The target is a PF06114 domain protein. Its binding site is a largely nonpolar surface formed by helices and neighboring loops, and the binder is a 64-residue minibinder with three helices. All structures and binding effects here are model predictions, so experiments might show something different.

Target sequence: MESLELKDKVNILGTEYSIKRQKEKETPKLEHADGICEFYSKEIVIDDFEPIPRTVANPNLYKKKVLRHEIVHAFLYESGLDVNSEWARNEEIVDWIALQAPKLQKAFEEAGCL

Starting binder sequence: SKERNERMRQRLIRLIEAQLDAGNSSSAFMLHLFLQIHAFANGEPDDEETYAYFYRRIREVANQ

Folding the sequences together gives this model.
Amino acid sequence: MESLELKDKVNILGTEYSIKRQKEKETPKLEHADGICEFYSKEIVIDDFEPIPRTVANPNLYKKKVLRHEIVHAFLYESGLDVNSEWARNEEIVDWIALQAPKLQKAFEEAGCL
Amino acid sequence: SKERNERMRQRLIRLIEAQLDAGNSSSAFMLHLFLQIHAFANGEPDDEETYAYFYRRIREVANQ
């Protein structure tokens, strides 16, 4: 039995963000995005779409990936970088950080250069 | 401007220190990467002493 165990909130640099799982009909902005970070309401919303059985994608792993991406957006906003730096609004850079930053920390630790 | 970039740098430094004081080494590591990217994106030279200090603090907190 596999289930998605996302938490319902996370602290981002002292600010609490709620984490919500919603369908497109509940949040029309999800029509064009798999996740949203709403900075003023302090909300992260993840599309809770169930994949068609014929698609073999792992939806729980994908939803976690989307959540990591939105958390990085929240970090960049709460740090002040989002409004001050173009790179902080660049989706490719945000995605790279979400995918790779924990791995960099581990690699630096293993190599002894942390 | 240089003044705006310096204000942002100082804010990032304060945020990193606050995360380290709270024991949040992973958050501090991410902010430390942001600090370095910000400096690079604005053509600022590497502040190697500050970066080494934060790496050491992150390691110490992560091992608590």
């Amino acid at each position: 039995m596999e289930s998605l165990e996302l938490k319902d909130k996370v602290n981002i640099l002292g600010t609490e963000y709620s984490i919500k799982r919603q369908k497109e009909k509940e949040t029309p902005k999800l029509e064009h995005a798999d996740g949203i970070c709403e900075f003023y309401s302090k909300e992260i919303v993840i599309d809770d779409f169930e994949p068609i059985p014929r698609t073999v994608a792992n939806p729980n792993l994908y939803k976690k990936k989307v959540l990591r991406h939105e958390i990085v957006h929240a970090f960049l906003y709460e740090s002040g970088l989002d409004v001050n730096s173009e790179w902080a609004r660049n989706e490719e850079i945000v995605d790279w950080i979400a995918l790779q930053a924990p791995k960099l920390q581990k690699a630096f630790e293993e190599a002894g250069c942390l | 401007s240089k003044e705006r970039n310096e204000r942002m740098r100082q804010r990032l430094i304060r945020l990193i220190e606050a995360q380290l004081d709270a024991g949040n080494s992973s958050s501090a590591f991410m902010l430390h990467l942001f600090l370095q990217i910000h400096a690079f994106a604005n053509g600022e030279p590497d502040d190697e002493e500050t970066y080494a200090y934060f790496y050491r603090r992150i390691r110490e907190v992560a091992n608590q």

The site includes target F75, L76, E78, S79, L81, N84, W87, I97, A101, L104, Q105 and F108 in helices, and L13, G14, G80, S85 and L114 in loops. Each design makes one substitution in the parent sequence, meaning the best binder so far, and is compared with it.

Q: Binder R4, in helix 1, only grazes target N84. What does R4K do?

A: Predicted affinity is about the same, and the substitution is not kept. Lysine rests against N84 and hydrogen-bonds to it, but a bond at the edge of the interface may gain little over bonding to water.

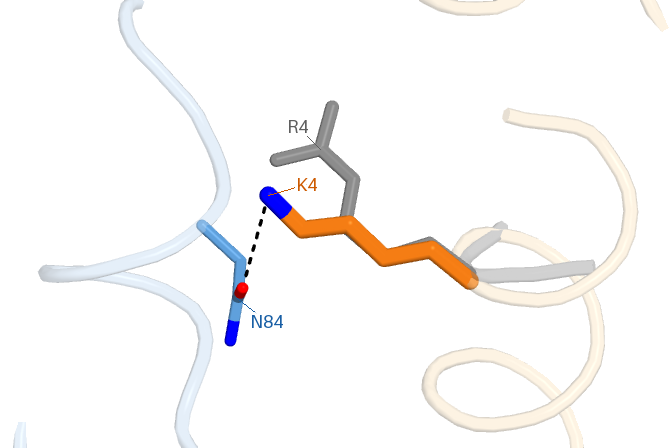
R4K near target N84, with the old side chain in gray, the new one in orange and target residues in blue. Each close-up shows one of several predicted models, with close polar atoms joined by dashes; only those that persist from model to model count as bonds in the text.

Q: Binder L31, in helix 2, lies against target L13. How does L31K fare?

A: It is computed to be strongly unfavorable. No reliable bound arrangement emerges, probably because a charged group is a poor partner for the target's leucine.

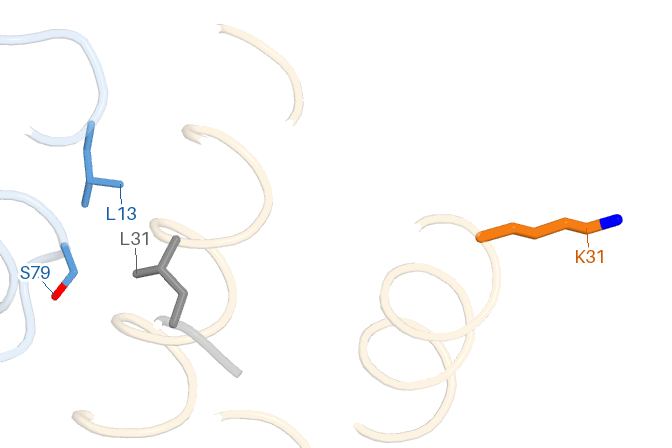
L31K laid onto the parent's pose, with target L13 and S79.

Q: What if that same contact with target L13 is changed by L31V?

A: Predicted affinity increases, and V31 enters the parent sequence. Valine still touches L13. Elsewhere, binder M8 reaches target N84 and binder M30 reaches target A101, while binder L33 leaves target L104. A smaller side chain that remains nonpolar may let the helices settle more comfortably.

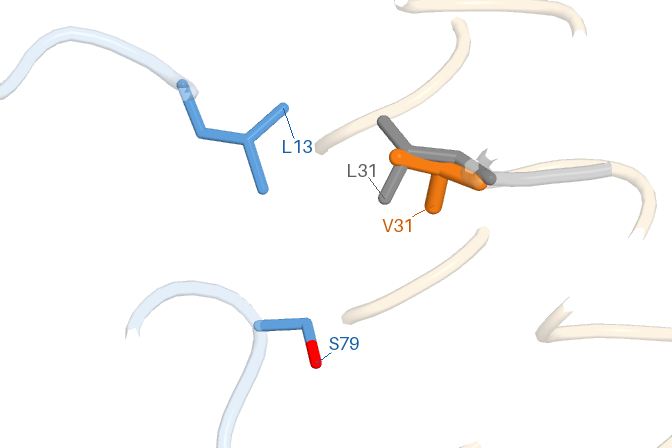
L31V with target L13 and S79.

Q: Binder R11, in helix 1, leans on target S79 and hydrogen-bonds to the backbone of E78 and S79. What follows from R11Q?

A: The computed effect is roughly neutral, so R11 stays. Glutamine retains only the bond to the S79 backbone, which suggests that arginine's charge and its bond to E78 are dispensable.

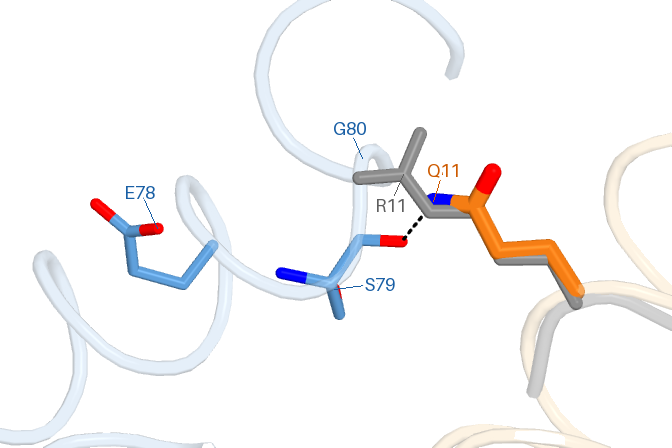
R11Q with target E78, S79 and G80.

Q: Binder F34, in helix 2, sits among target F75, L76, L81 and W87. What happens with F34R?

A: Predicted affinity decreases sharply, and the binder has no dependable placement. The likely cost is burying a charge among nonpolar side chains that cannot replace the water around it.

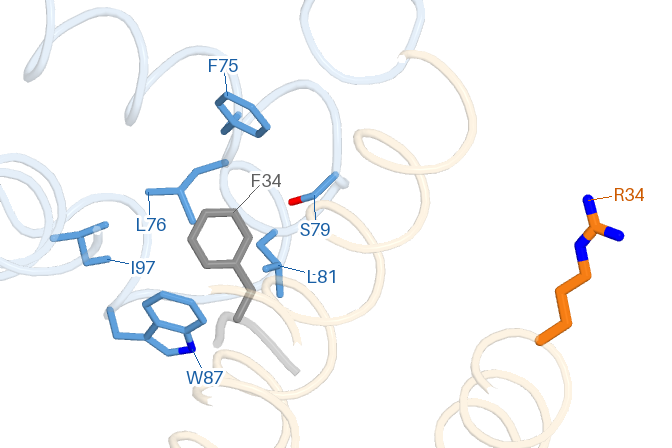
F34R laid onto the parent's pose, with target F75, L76, S79, L81, W87 and I97.

Q: Binder L12, in helix 1, meets target L81. What is the effect of L12H?

A: This substitution is computed to be very unfavorable. Histidine touches target S79 and L81 and hydrogen-bonds to the S79 backbone, but binder R11 loses its own bond to that backbone. Binder F34 also parts from target W87, although binder L33 regains target L104. The polar ring seems to displace useful interactions in making its own.

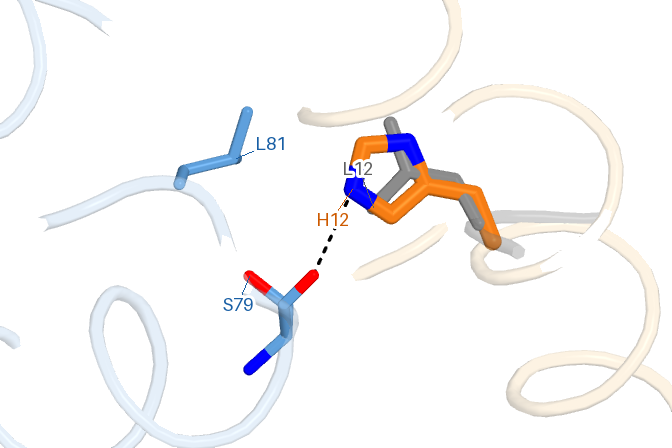
L12H with target S79 and L81.

Q: Binder L15, also in helix 1, rests on target S79. How does L15F compare?

A: Predicted affinity decreases. The ring touches target L13 as well as S79, and binder V31 gains target F75, but binder M30 loses target I97 and A101. The extra bulk may shift helix 2 away from that nonpolar patch.

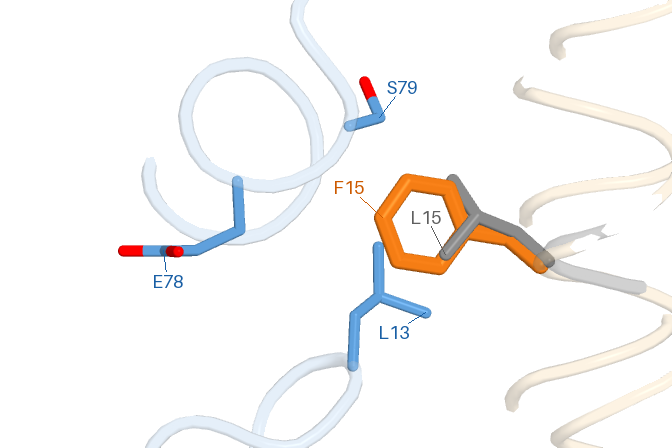
L15F with target L13, E78 and S79.

Q: Binder M30, in helix 2, spans target F75, I97 and A101. What comes of M30V?

A: There is a large decrease in predicted affinity. Valine reaches only F75, and binder H38 loses contact with target L81. A short, branched side chain apparently cannot cover the surface that the long, flexible methionine does.

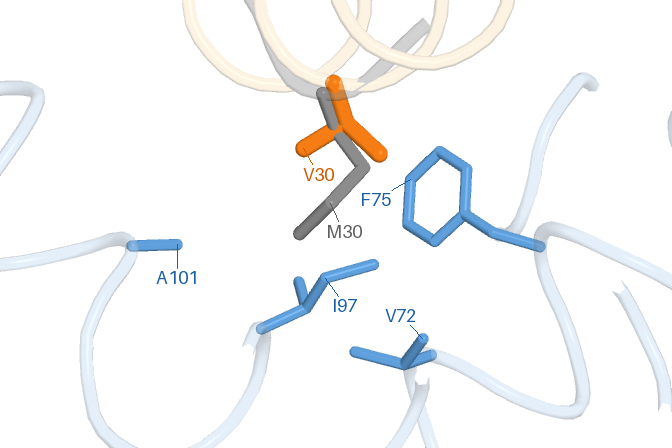
M30V with target V72, F75, I97 and A101.

Q: Binder R56, in helix 3, makes only glancing contact with target L114. What does R56M do?

A: Predicted affinity is essentially unchanged, and the parent sequence keeps R56. Methionine is just as marginal a neighbor of L114, so its nonpolar character probably has little to act on.

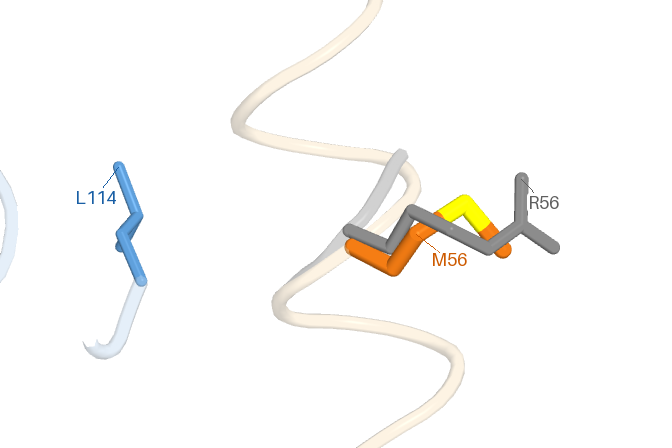
R56M with target L114.

Q: Binder F29, in helix 2, contacts target L104, Q105, F108 and L114. How does the design with F29L fare?

A: It is computed to be highly unfavorable. Leucine keeps only Q105. Other contacts go too: binder M30 with target A101, binder Y55 with target F108, and binder I58 with target L114. The broad aromatic ring likely fills this region and helps seat helix 3 beside it.

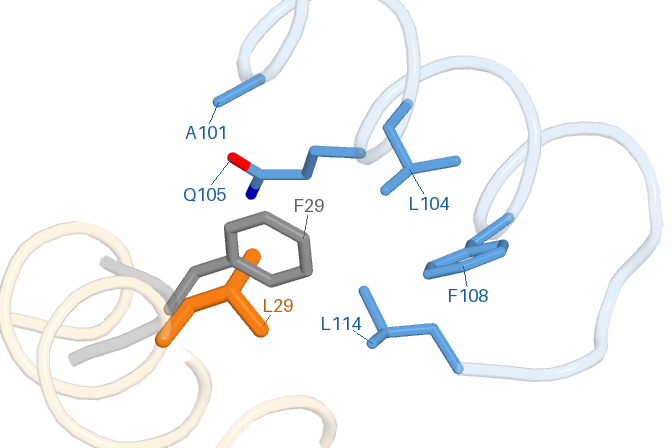
F29L with target A101, L104, Q105, F108 and L114.

Q: Returning to binder L12 and its contact with target L81, what happens with L12K?

A: Predicted affinity decreases greatly, with no trustworthy model of the complex. As with histidine, a polar group seems ill suited to the place beside L81, and lysine adds a full charge.

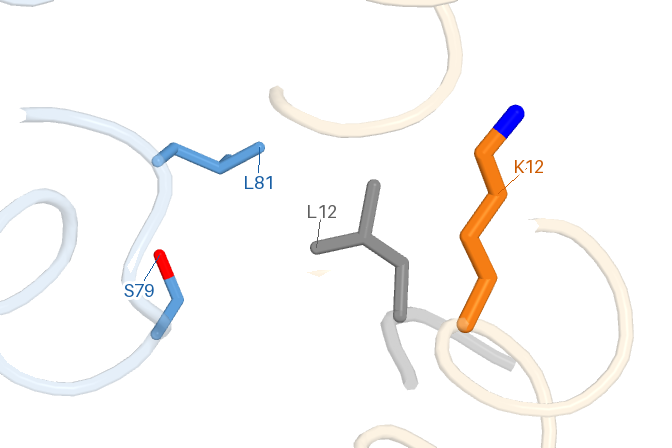
L12K laid onto the parent's pose, with target S79 and L81.

Q: Binder I37, in helix 2, lies against the ring of target W87. What is the result of I37T?

A: The substitution is computed to be unfavorable. Threonine still touches W87, while binder M30 loses target I97 and A101 and binder L33 gains target L104. Being smaller and carrying a hydroxyl, threonine probably covers the tryptophan less well.

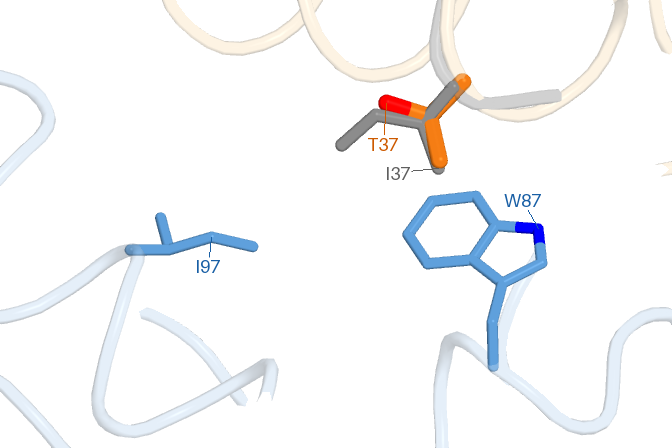
I37T with target W87 and I97.

Q: What does F34L do to the binder's contact with target F75, L76, L81 and W87?

A: Predicted affinity decreases, though less than with arginine. Leucine holds L76, L81 and W87 but misses F75, and binder M30 loses target A101. The chemistry suits the pocket, but the side chain seems too small to fill it.

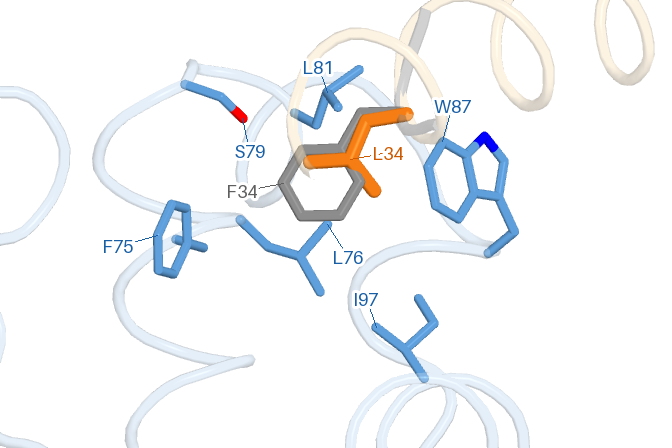
F34L with target F75, L76, S79, L81, W87 and I97.

Q: And what about F34V, in the same pocket of target F75, L76, L81 and W87?

A: A steep decrease in predicted affinity follows, and the binding geometry is left uncertain. The order of phenylalanine, then leucine, then valine suggests that nonpolar volume matters here, while arginine suggests that size alone is not enough.

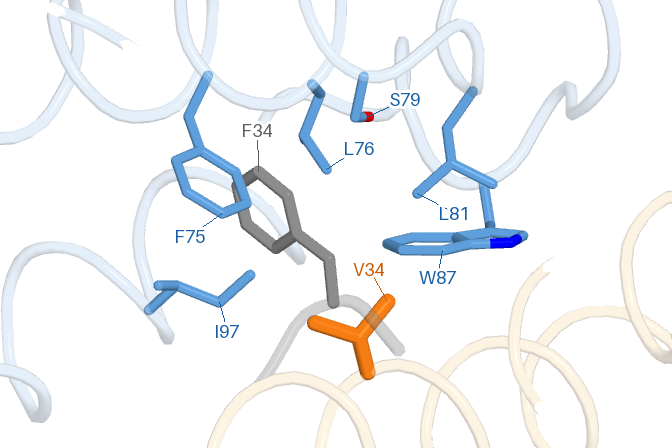
F34V laid onto the parent's pose, with target F75, L76, S79, L81, W87 and I97.

Q: How does L12M fare in place of the binder leucine that touches target L81?

A: It is computed to be strongly unfavorable. Methionine still touches L81, and the contacts do not explain the loss. Since histidine, lysine and methionine all fare badly, the position may need leucine's particular shape as well as its nonpolar character.

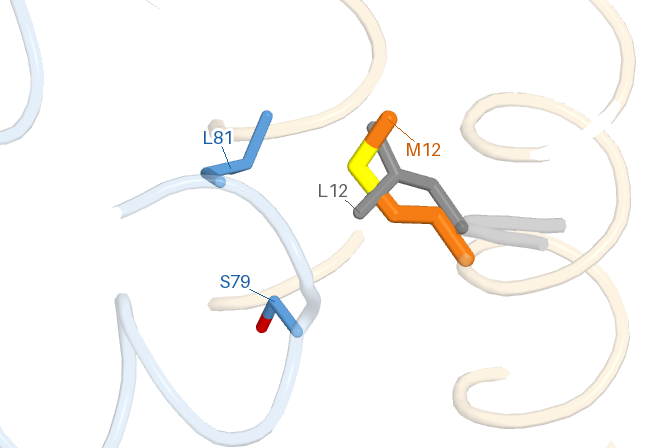
L12M with target S79 and L81.

Q: Binder H38, in helix 2, sits against target L81. What does H38E bring?

A: Predicted affinity increases, and E38 joins V31 in the parent sequence. Glutamate keeps the L81 contact and adds hydrogen bonds to target S85 and W87. Its carboxylate accepts hydrogen bonds well, which likely suits the serine and the tryptophan ring's NH at this polar rim of the site.

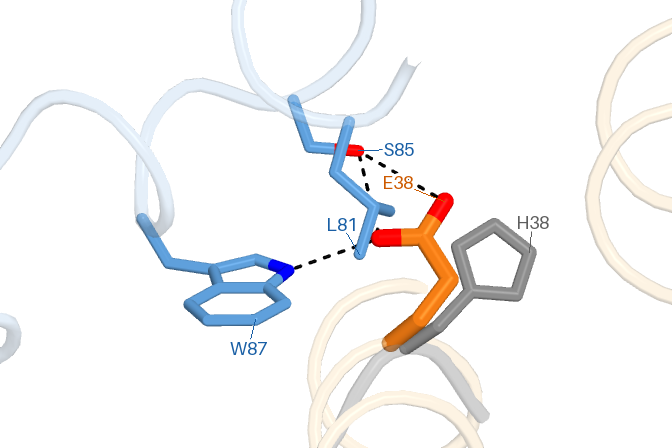
H38E with target L81, S85 and W87.

Q: Binder L15 still rests on target S79. What does L15F do now that the parent sequence carries E38?

A: This time the computed effect is very unfavorable, and no credible bound arrangement is found. Phenylalanine fares poorly in both backgrounds, consistent with too little room for the ring.

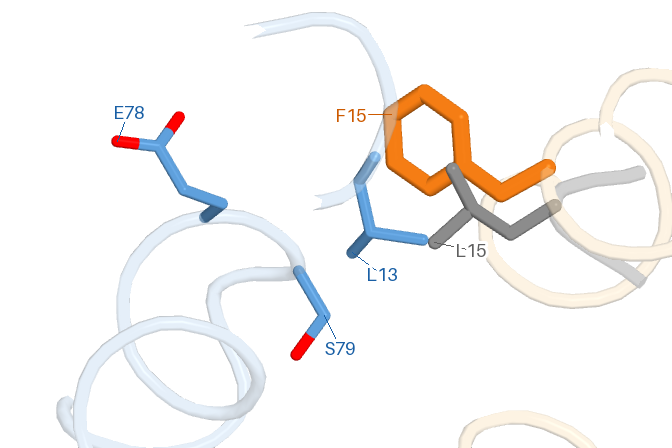
L15F laid onto the parent's pose, with target L13, E78 and S79.

Q: What about L15I at that same contact with target S79?

A: Predicted affinity holds about level, so L15 remains. Isoleucine touches target L13 as well as S79. Phenylalanine also reached L13 in the earlier design, so keeping leucine's size seems to matter more than gaining that contact.

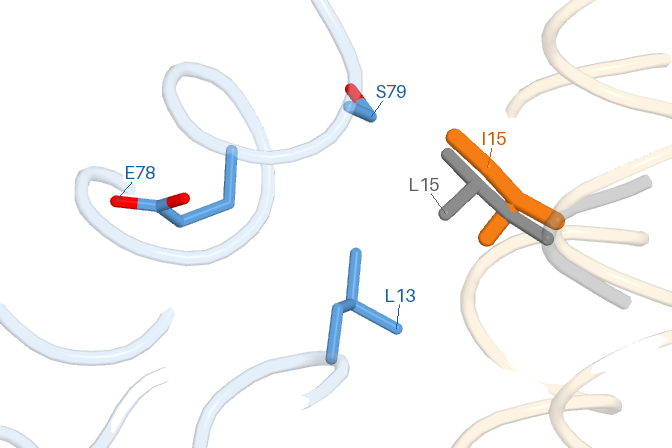
L15I with target L13, E78 and S79.

Q: Binder H32, in helix 2, has no consistent contact with the target. What is the effect of H32L?

A: The substitution is computed to be favorable and is carried forward. Leucine makes no lasting target contact either, but binder E38 gains a hydrogen bond to target N84. The benefit is presumably indirect: leucine favors helices more than histidine does and may steady the binder's fold, though the contacts cannot establish this.

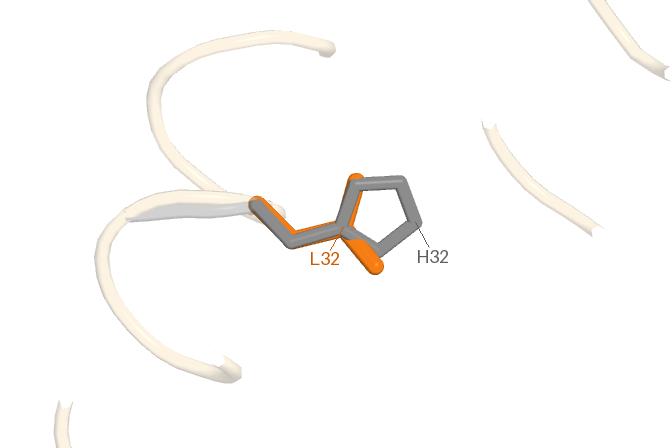
H32L, with no target residue close enough to be drawn.

The best design overall combines L31V, H32L and H38E, and its predicted affinity is far higher than that of the starting binder. Its interface is modelled with confidence.

Final binder sequence: SKERNERMRQRLIRLIEAQLDAGNSSSAFMVLLFLQIEAFANGEPDDEETYAYFYRRIREVANQ

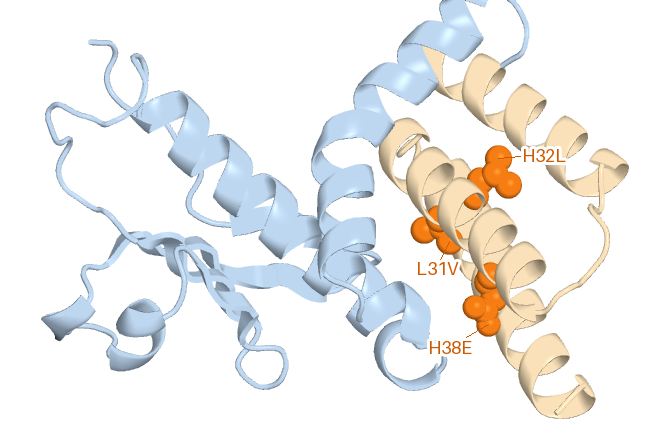
The final complex, with the target in pale blue, the binder in pale orange and the side chains that differ from the start as orange spheres.

For this target, the predictions favor a nonpolar interface centered on binder helix 2. They favor aromatic rings at F34, among target F75, L76, L81, W87 and I97, and at F29, against target L104, Q105, F108 and L114. Between these, the long M30 reaches target F75 and I97, while I37 covers target W87. A small nonpolar residue suits position 31 beside target L13. At the rim, glutamate at 38 bonds to target N84, S85 and W87, and leucine at 32 appears to help without touching the target.

On helix 1, the predictions favor leucine at 12 against target L81, and leucine or isoleucine at 15 near target L13 and S79. Binder positions 4, 11 and 56 tolerate the substitutions tried. Binder Y55, I58 and R59 hold helix 3 against the target around F108 and L114, but their preferences are untested.

The changes to avoid, according to the predictions, are positive charge at binder positions 12, 31 and 34, smaller side chains at 29, 30, 34 and 37, a bulky ring at 15, and histidine or even methionine at 12. Added hydrogen bonds are favored where they leave the nonpolar contacts intact, and even then they do not guarantee a gain.